Student: What is the target, and where does the binder sit?

Tutor: It is human Retrotransposon Gag-like protein 8C. The site is a largely hydrophobic helical surface bordered by loops. All structures and effects here come from computation, and none is confirmed by experiment.

Student: Here is the target: MDGRVQLIKALLALPIRPATRRWRNPIPFPETFDGDTDRLPEFIVQTGSYMFVDENTFSSDALKVTFLITRLTGPALQWVIPYIKKESPLLNDYRGFLAEMKRVFGWEEDEDF

And here is the starting minibinder, 70 residues long: NEREELRREMKEQGREMLEAVGIEDEEKRGELERVIDEVIEEAVEEGESLMAISILMHYAILKFIVNNSQ

A model of the two together, with the target as the first chain:
């Protein structure tokens, strides 16, 4: 049924906002990633830069991976769902999670290498 | 007072998120609301930033949807 798709779509439309006047990350909030391999390098740089500047927020691998997951949509979100359900150890391993994303989404389009 | 203000902001954001998701089953909606409230209380107590709490709430909702879709 379409109920789950509608709920996920509504969730993706919600602002994750540090929407106060206290402090704002000078790095733009990262765009979502839908699995387009041409966009994976930009996704990694955008999210990595955003987290690097805000070390206080991103204090653990689990929170970093959780942040990445909030930026996934479409096929990329569908890909990660089984990892969430089975509570994969990758959910607590930022570099391992990135490596898995590169393997799944980046390797197919990196033939020029 | 800063923690109380943060808790108030996050509860308001949590209510907005819950309304936007639009879960129709009142029992499930109440369950999700309690999950969100617990996330906020724990994160504020741990001294997490507003951004961290927002991320944790977002993920809690996603996990709830994923686990309650079957």
């Amino acid at each position: 049924m379409d109920g789950r798709v509608q709920l996920i779509k509504a969730l993706l439309a919600l602002p994750i906002r540090p929407a106060t006047r206290r402090w704002r990350n000078p790095i733009p909030f990262p765009e979502t990633f839908d699995g387009d391999t041409d966009r994976l390098p930009e996704f990694i740089v955008q999210t990595g830069s955003y987290m690097f500047v805000d070390e206080n927020t991103f204090s653990s691998d689990a929170l970093k991976v959780t942040f990445l997951i909030t930026r996934l949509t479409g096929p990329a979100l569908q890909w990660v769902i089984p990892y969430i359900k089975k509570e994969s150890p990758l959910l607590n391993d930022y570099r391992g999670f990135l490596a898995e994303m590169k393997r799944v989404f980046g390797w197919e389009e990196d033939e020029d290498f | 007072n800063e923690r109380e203000e943060l808790r108030r902001e996050m509860k308001e954001q949590g209510r907005e998120m819950l309304e936007a998701v639009g879960i129709e089953d009142e029992e499930k909606r109440g369950e999700l609301e309690r999950v969100i409230d617990e996330v906020i209380e724990e994160a504020v107590e741990e001294g997490e930033s507003l951004m961290a709490i927002s991320i944790l709430m977002h993920y809690a909702i996603l996990k709830f949807i994923v686990n309650n879709s079957q």

How do they meet?

Tutor: The binder's third helix lies across the site, from M51 against target F29 and T57 to V66 against target I81 and K85. Its first helix touches target L7 and L14, with binder E16 forming a salt bridge to target R17. This design is our first incumbent, meaning the best so far, on which replacements are made.

Student: What does Q13F/I55N do?

Tutor: Predicted affinity holds about level, so the incumbent stays. In the third helix, I55 rests against target F58, T66 and F67, which asparagine only grazes. In the first, Q13 hardly reaches target R17, whereas phenylalanine meets both it and P15. Gain may offset loss, though the binder also shifts position.

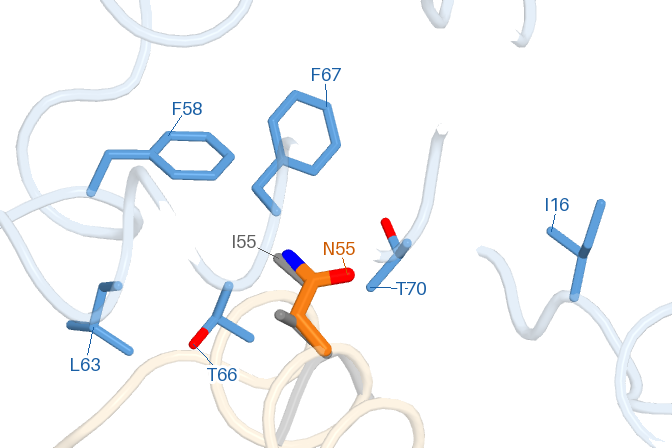
I55N near target F58, T66 and F67, with the old side chain gray, the new one orange and target residues blue. The close-ups each come from a single predicted structure, whose polar contacts are dashed; the text goes by what most predictions agree on, which may be fewer bonds.

Student: And M51H/H58R/I65Y?

Tutor: It scores far below the incumbent. All three lie in the third helix. H51 hydrogen-bonds to target Y50 but loses methionine's contacts with target P18 and F29. R58 adds hydrogen bonds to the target backbone, while Y65 loses target L7. The polar gains seem not to repay the lost hydrophobic packing, but no single replacement can be blamed.

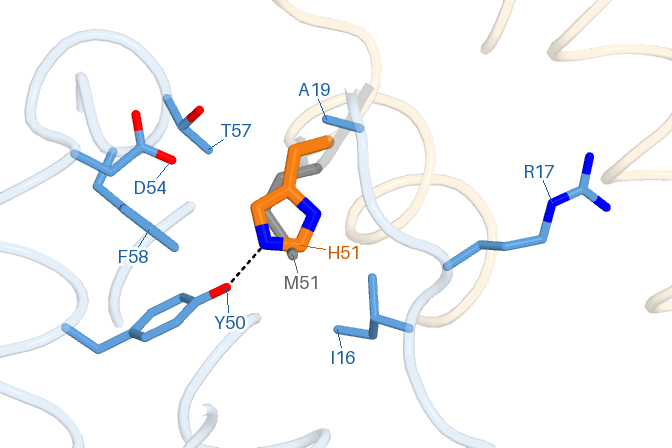
M51H among target I16, A19, Y50 and T57.

Student: What about V39A/M51Q/H58P?

Tutor: Predicted affinity falls. Position 39, in the second helix, has no lasting target contact either way. Q51 hydrogen-bonds to target A19 and Y50 but gives up I16, P18 and F29. P58 keeps target I16 and loses L11; lacking a backbone NH, proline may also disturb the helix.

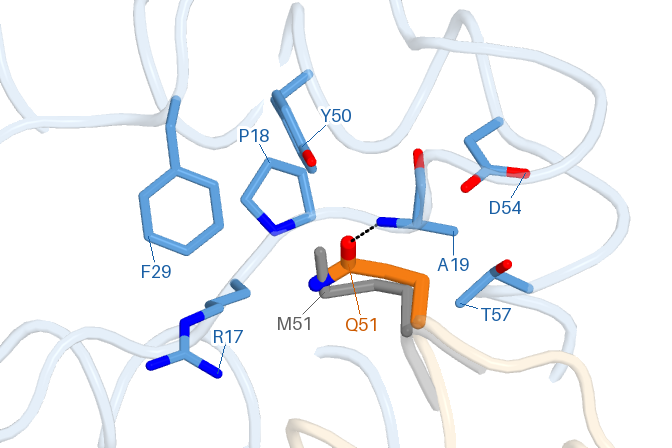
M51Q beside target A19, F29 and Y50.

Student: How does S49N/V66I fare?

Tutor: It is predicted to strengthen binding and becomes the incumbent. In the loop before the third helix, N49 keeps serine's hydrogen bond to target T57 and also nestles against it. I66 adds target I84 to valine's partners, I81 and K85. Both slightly larger side chains plausibly fill spare room, and either could account for the gain.

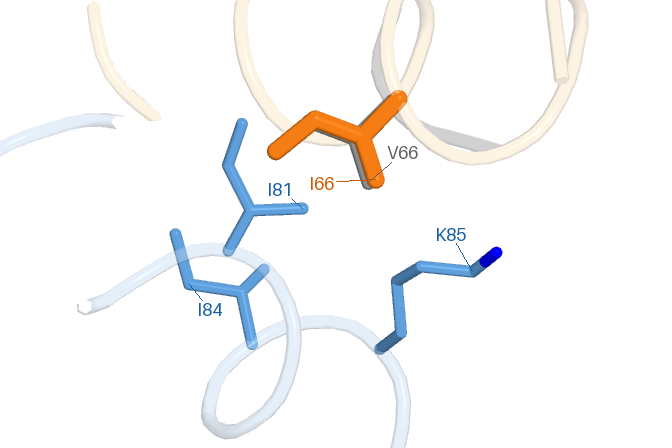
V66I with target I81, I84 and K85.

Student: What happens with I55F/H58I?

Tutor: This design is expected to be a weaker binder. F55 trades target L63 and T66 for I16 and T57, while I58 touches the same residues as histidine. Binder M51 also loses target P18 and F29, so the bulky ring may crowd its neighbor, though its effect is not isolated.

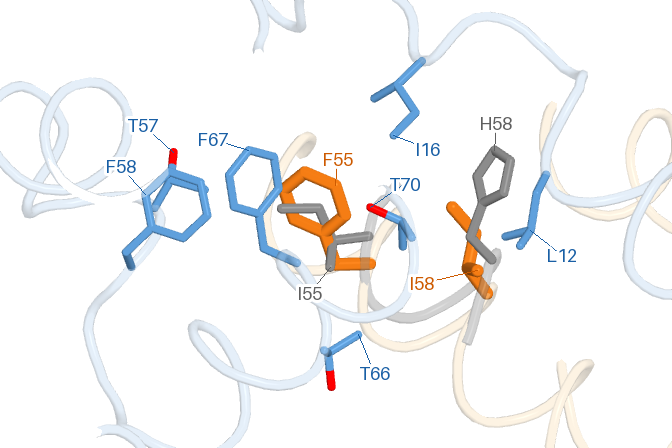
I55F/H58I near target I16, F58, F67 and T70.

Student: And S69F?

Tutor: Predicted affinity rises, making this the incumbent. Just past the third helix, serine touches only target R4. Phenylalanine reaches target L7 too, and binder Q70 gains a backbone hydrogen bond with target R4. The ring probably helps by covering more hydrophobic surface.

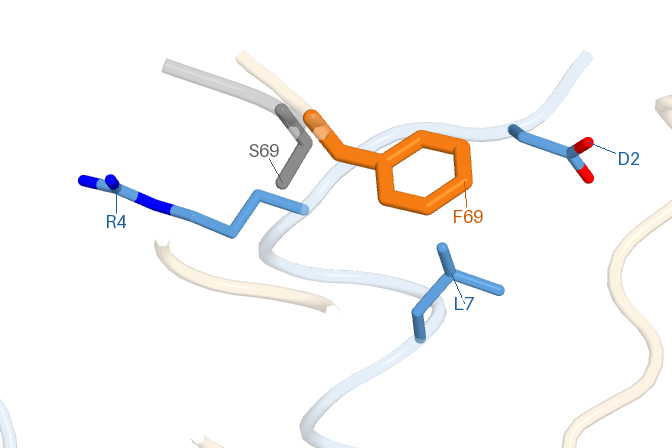
S69F beside target R4 and L7.

Student: What does N1S/L50S/Y59F give?

Tutor: It scores slightly above the incumbent, and all three replacements carry forward. Position 1 makes no stable target contact. Early in the third helix, L50 only brushes target P18 and A19, whereas serine settles against both and hydrogen-bonds to the A19 backbone. F59 retains tyrosine's contacts with target T66, I69 and I84. Binder S50 is a plausible contributor, but is not tested alone.

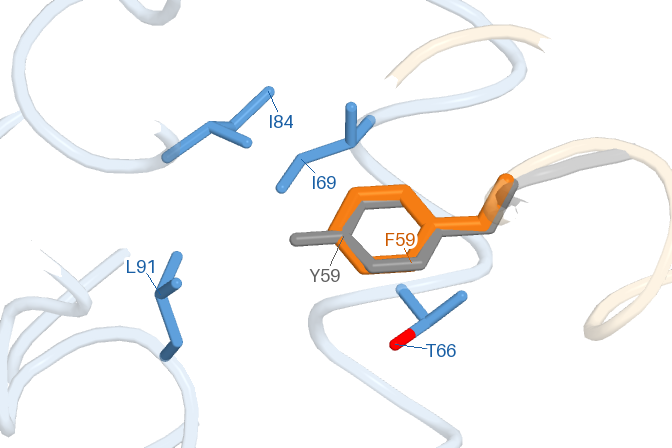
Y59F against target T66, I69 and I84.

Student: What about D25K?

Tutor: Predicted affinity is essentially unchanged, so D25 stays. In the loop after the first helix, aspartate has no regular partner, while lysine touches target M1. A contact with the chain's tip may be worth little.

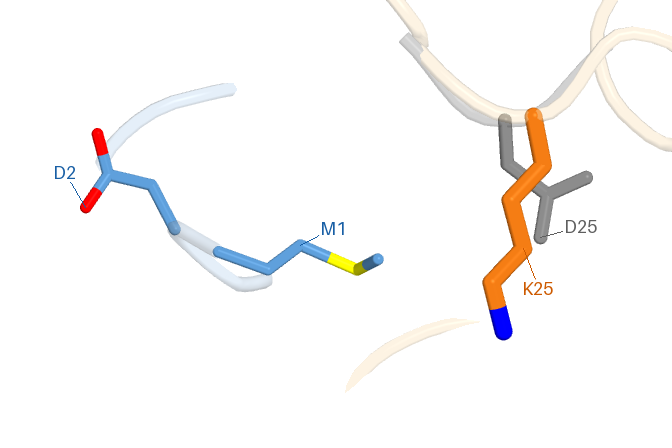
D25K near target M1 and D2.

Student: And S54M/I66D?

Tutor: Predicted affinity falls sharply. In the third helix, M54 touches target I16 and R17 but loses serine's hydrogen bond to the R17 backbone. Binder Q13 and E16 lose that arginine too. D66 forms salt bridges with target R4 and K85, yet puts a charge against hydrophobic target I81, where isoleucine sits in the incumbent. Either change could be costly.

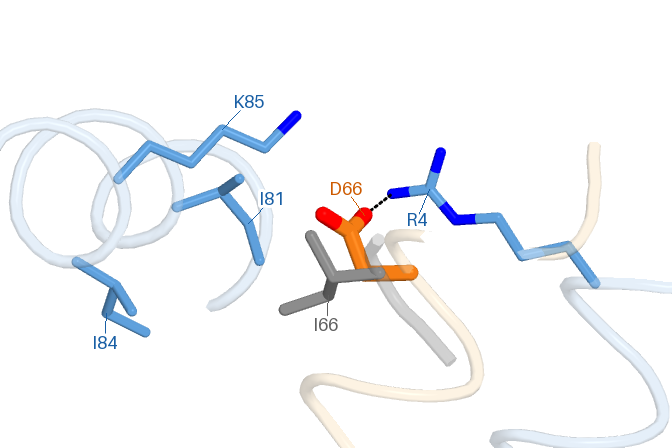
I66D among target R4, I81, I84 and K85.

Student: How about S54I/F59Y/I65L?

Tutor: It scores about level with the incumbent, which stays. I54 loses the hydrogen bond to target R17, Y59 keeps the same partners, and L65 holds target L7 and I8 but not R4. New contacts, including a salt bridge from binder K63 to target E87, may compensate.

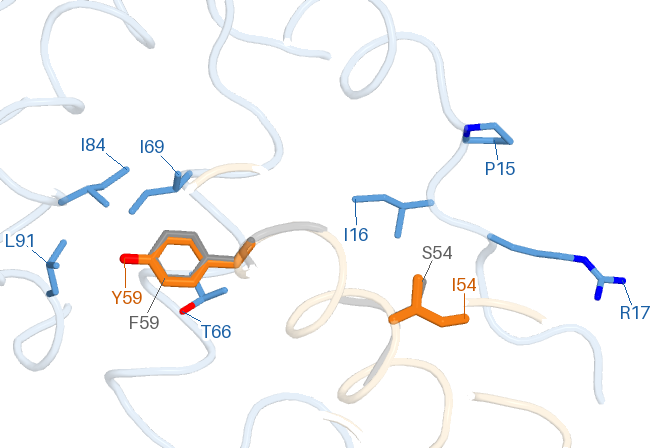
S54I/F59Y with target I16, R17, T66, I69 and I84.

Student: What does H58Q do?

Tutor: Binding is predicted to stay much the same, and H58 remains. Glutamine loses the hydrogen bond to the target L14 backbone, but keeps target L11 and I16 and adds T70. Histidine itself thus appears dispensable.

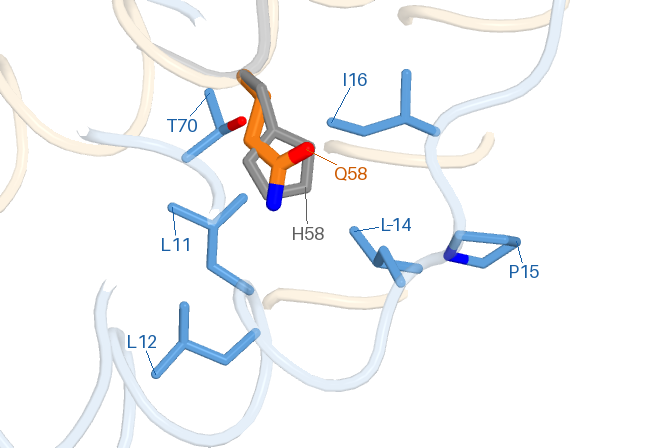
H58Q near target L11, L14, I16 and T70.

Student: And M51L?

Tutor: It is expected to bind about equally, so M51 stays. Leucine keeps target Y50 and T57, exchanging I16, R17 and F29 for P18 and F58. This pocket seems to accept another hydrophobic side chain of similar size.

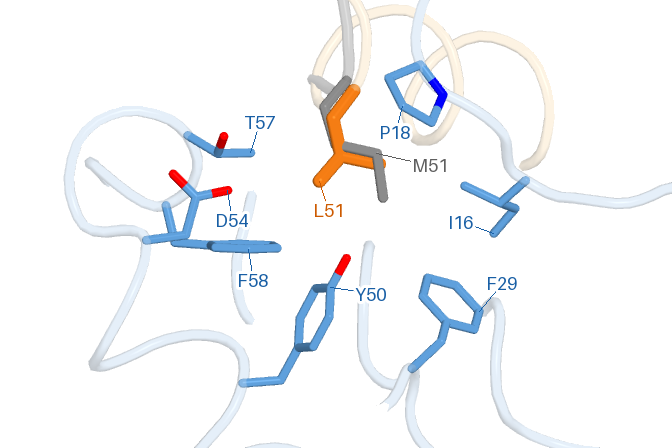
M51L among target P18, F29, Y50, T57 and F58.

Student: What happens with H58E/I66S?

Tutor: The pair is predicted to weaken binding. E58 loses target L11 and the hydrogen bond to L14, placing a charge beside target L14 and I16. S66 still touches target I81 and makes a backbone hydrogen bond to K85, but offers less nonpolar surface. Both may suit these hydrophobic patches poorly.

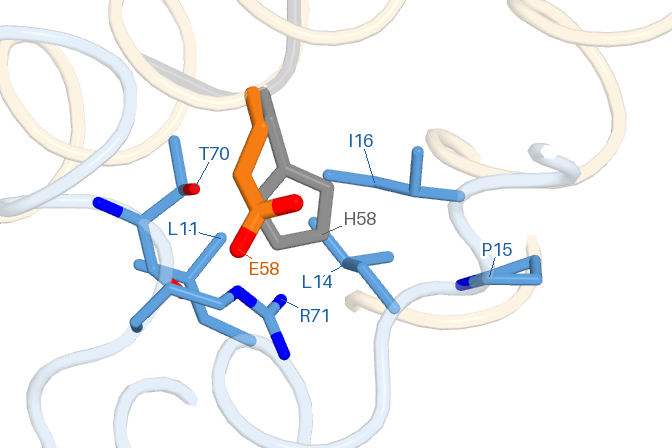
H58E beside target L11, L14, I16 and T70.

Student: What about S54R/F69V?

Tutor: It scores below the incumbent. R54 touches target P18 instead of hydrogen-bonding to R17, which binder Q13 also loses. V69 still meets target R4 and L7, though presumably with less surface than phenylalanine. The two effects cannot be separated.

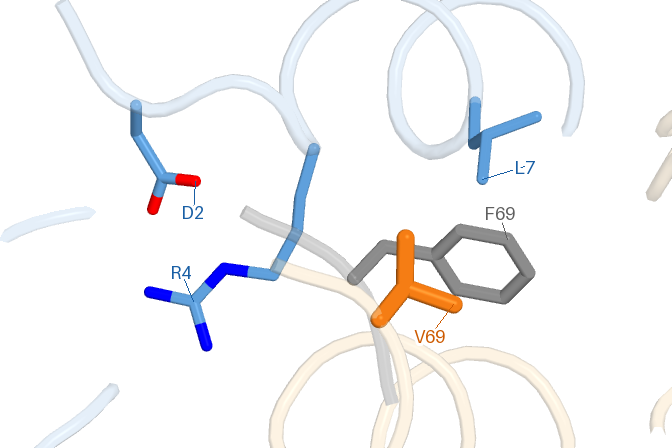
F69V next to target R4 and L7.

Student: And N49S/S54I/H58Q?

Tutor: Predicted affinity falls. S49 keeps its hydrogen bond to target T57 but loses the close packing, while I54 and Q58 give up backbone hydrogen bonds with target R17 and L14. H58Q alone is neutral, and S54I appears in a neutral design, so small losses may be adding up.

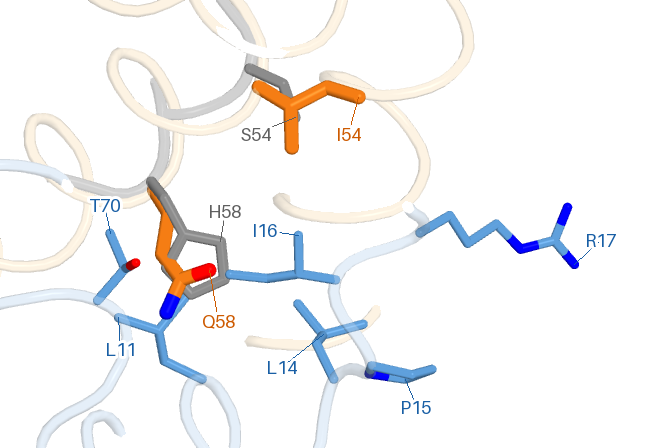
S54I/H58Q near target L11, L14, I16 and R17.

Student: Which design is best overall?

Tutor: The one carrying N1S/S49N/L50S/Y59F/V66I/S69F. It scores far above the start, and its interface is predicted with confidence: SEREELRREMKEQGREMLEAVGIEDEEKRGELERVIDEVIEEAVEEGENSMAISILMHFAILKFIINNFQ

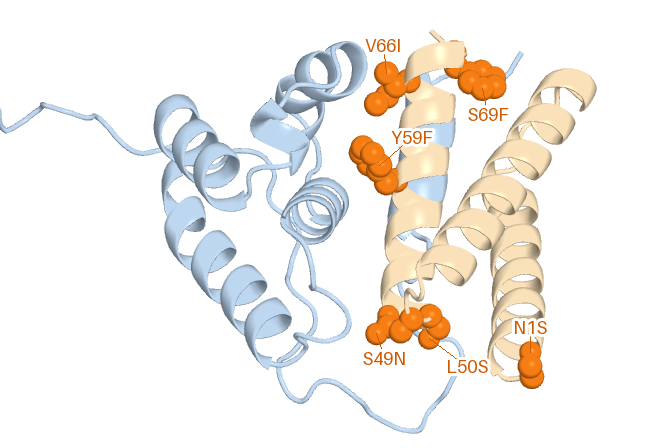
The whole final complex, with the target pale blue, the binder pale orange and side chains differing from the start as orange spheres.

Student: So what does this target want from a binder?

Tutor: The predictions favor a mostly hydrophobic helical face: methionine or leucine at binder position 51 near target Y50, isoleucine at 55 against target F58 and F67, an aromatic ring at 59, and aliphatic side chains at 62, 65 and 66. Phenylalanine at 69, reaching target L7, is the only gain traced to a single replacement.

Along the target's loops, they favor small hydrogen-bonding residues, namely binder N49, S50 and S54, with histidine or glutamine at 58. They disfavor designs with polar residues at 51 or 66, charge or proline at 58, long side chains at 54, or bulky rings at 55 or 65, although each of those cautions rests on replacements made in combination.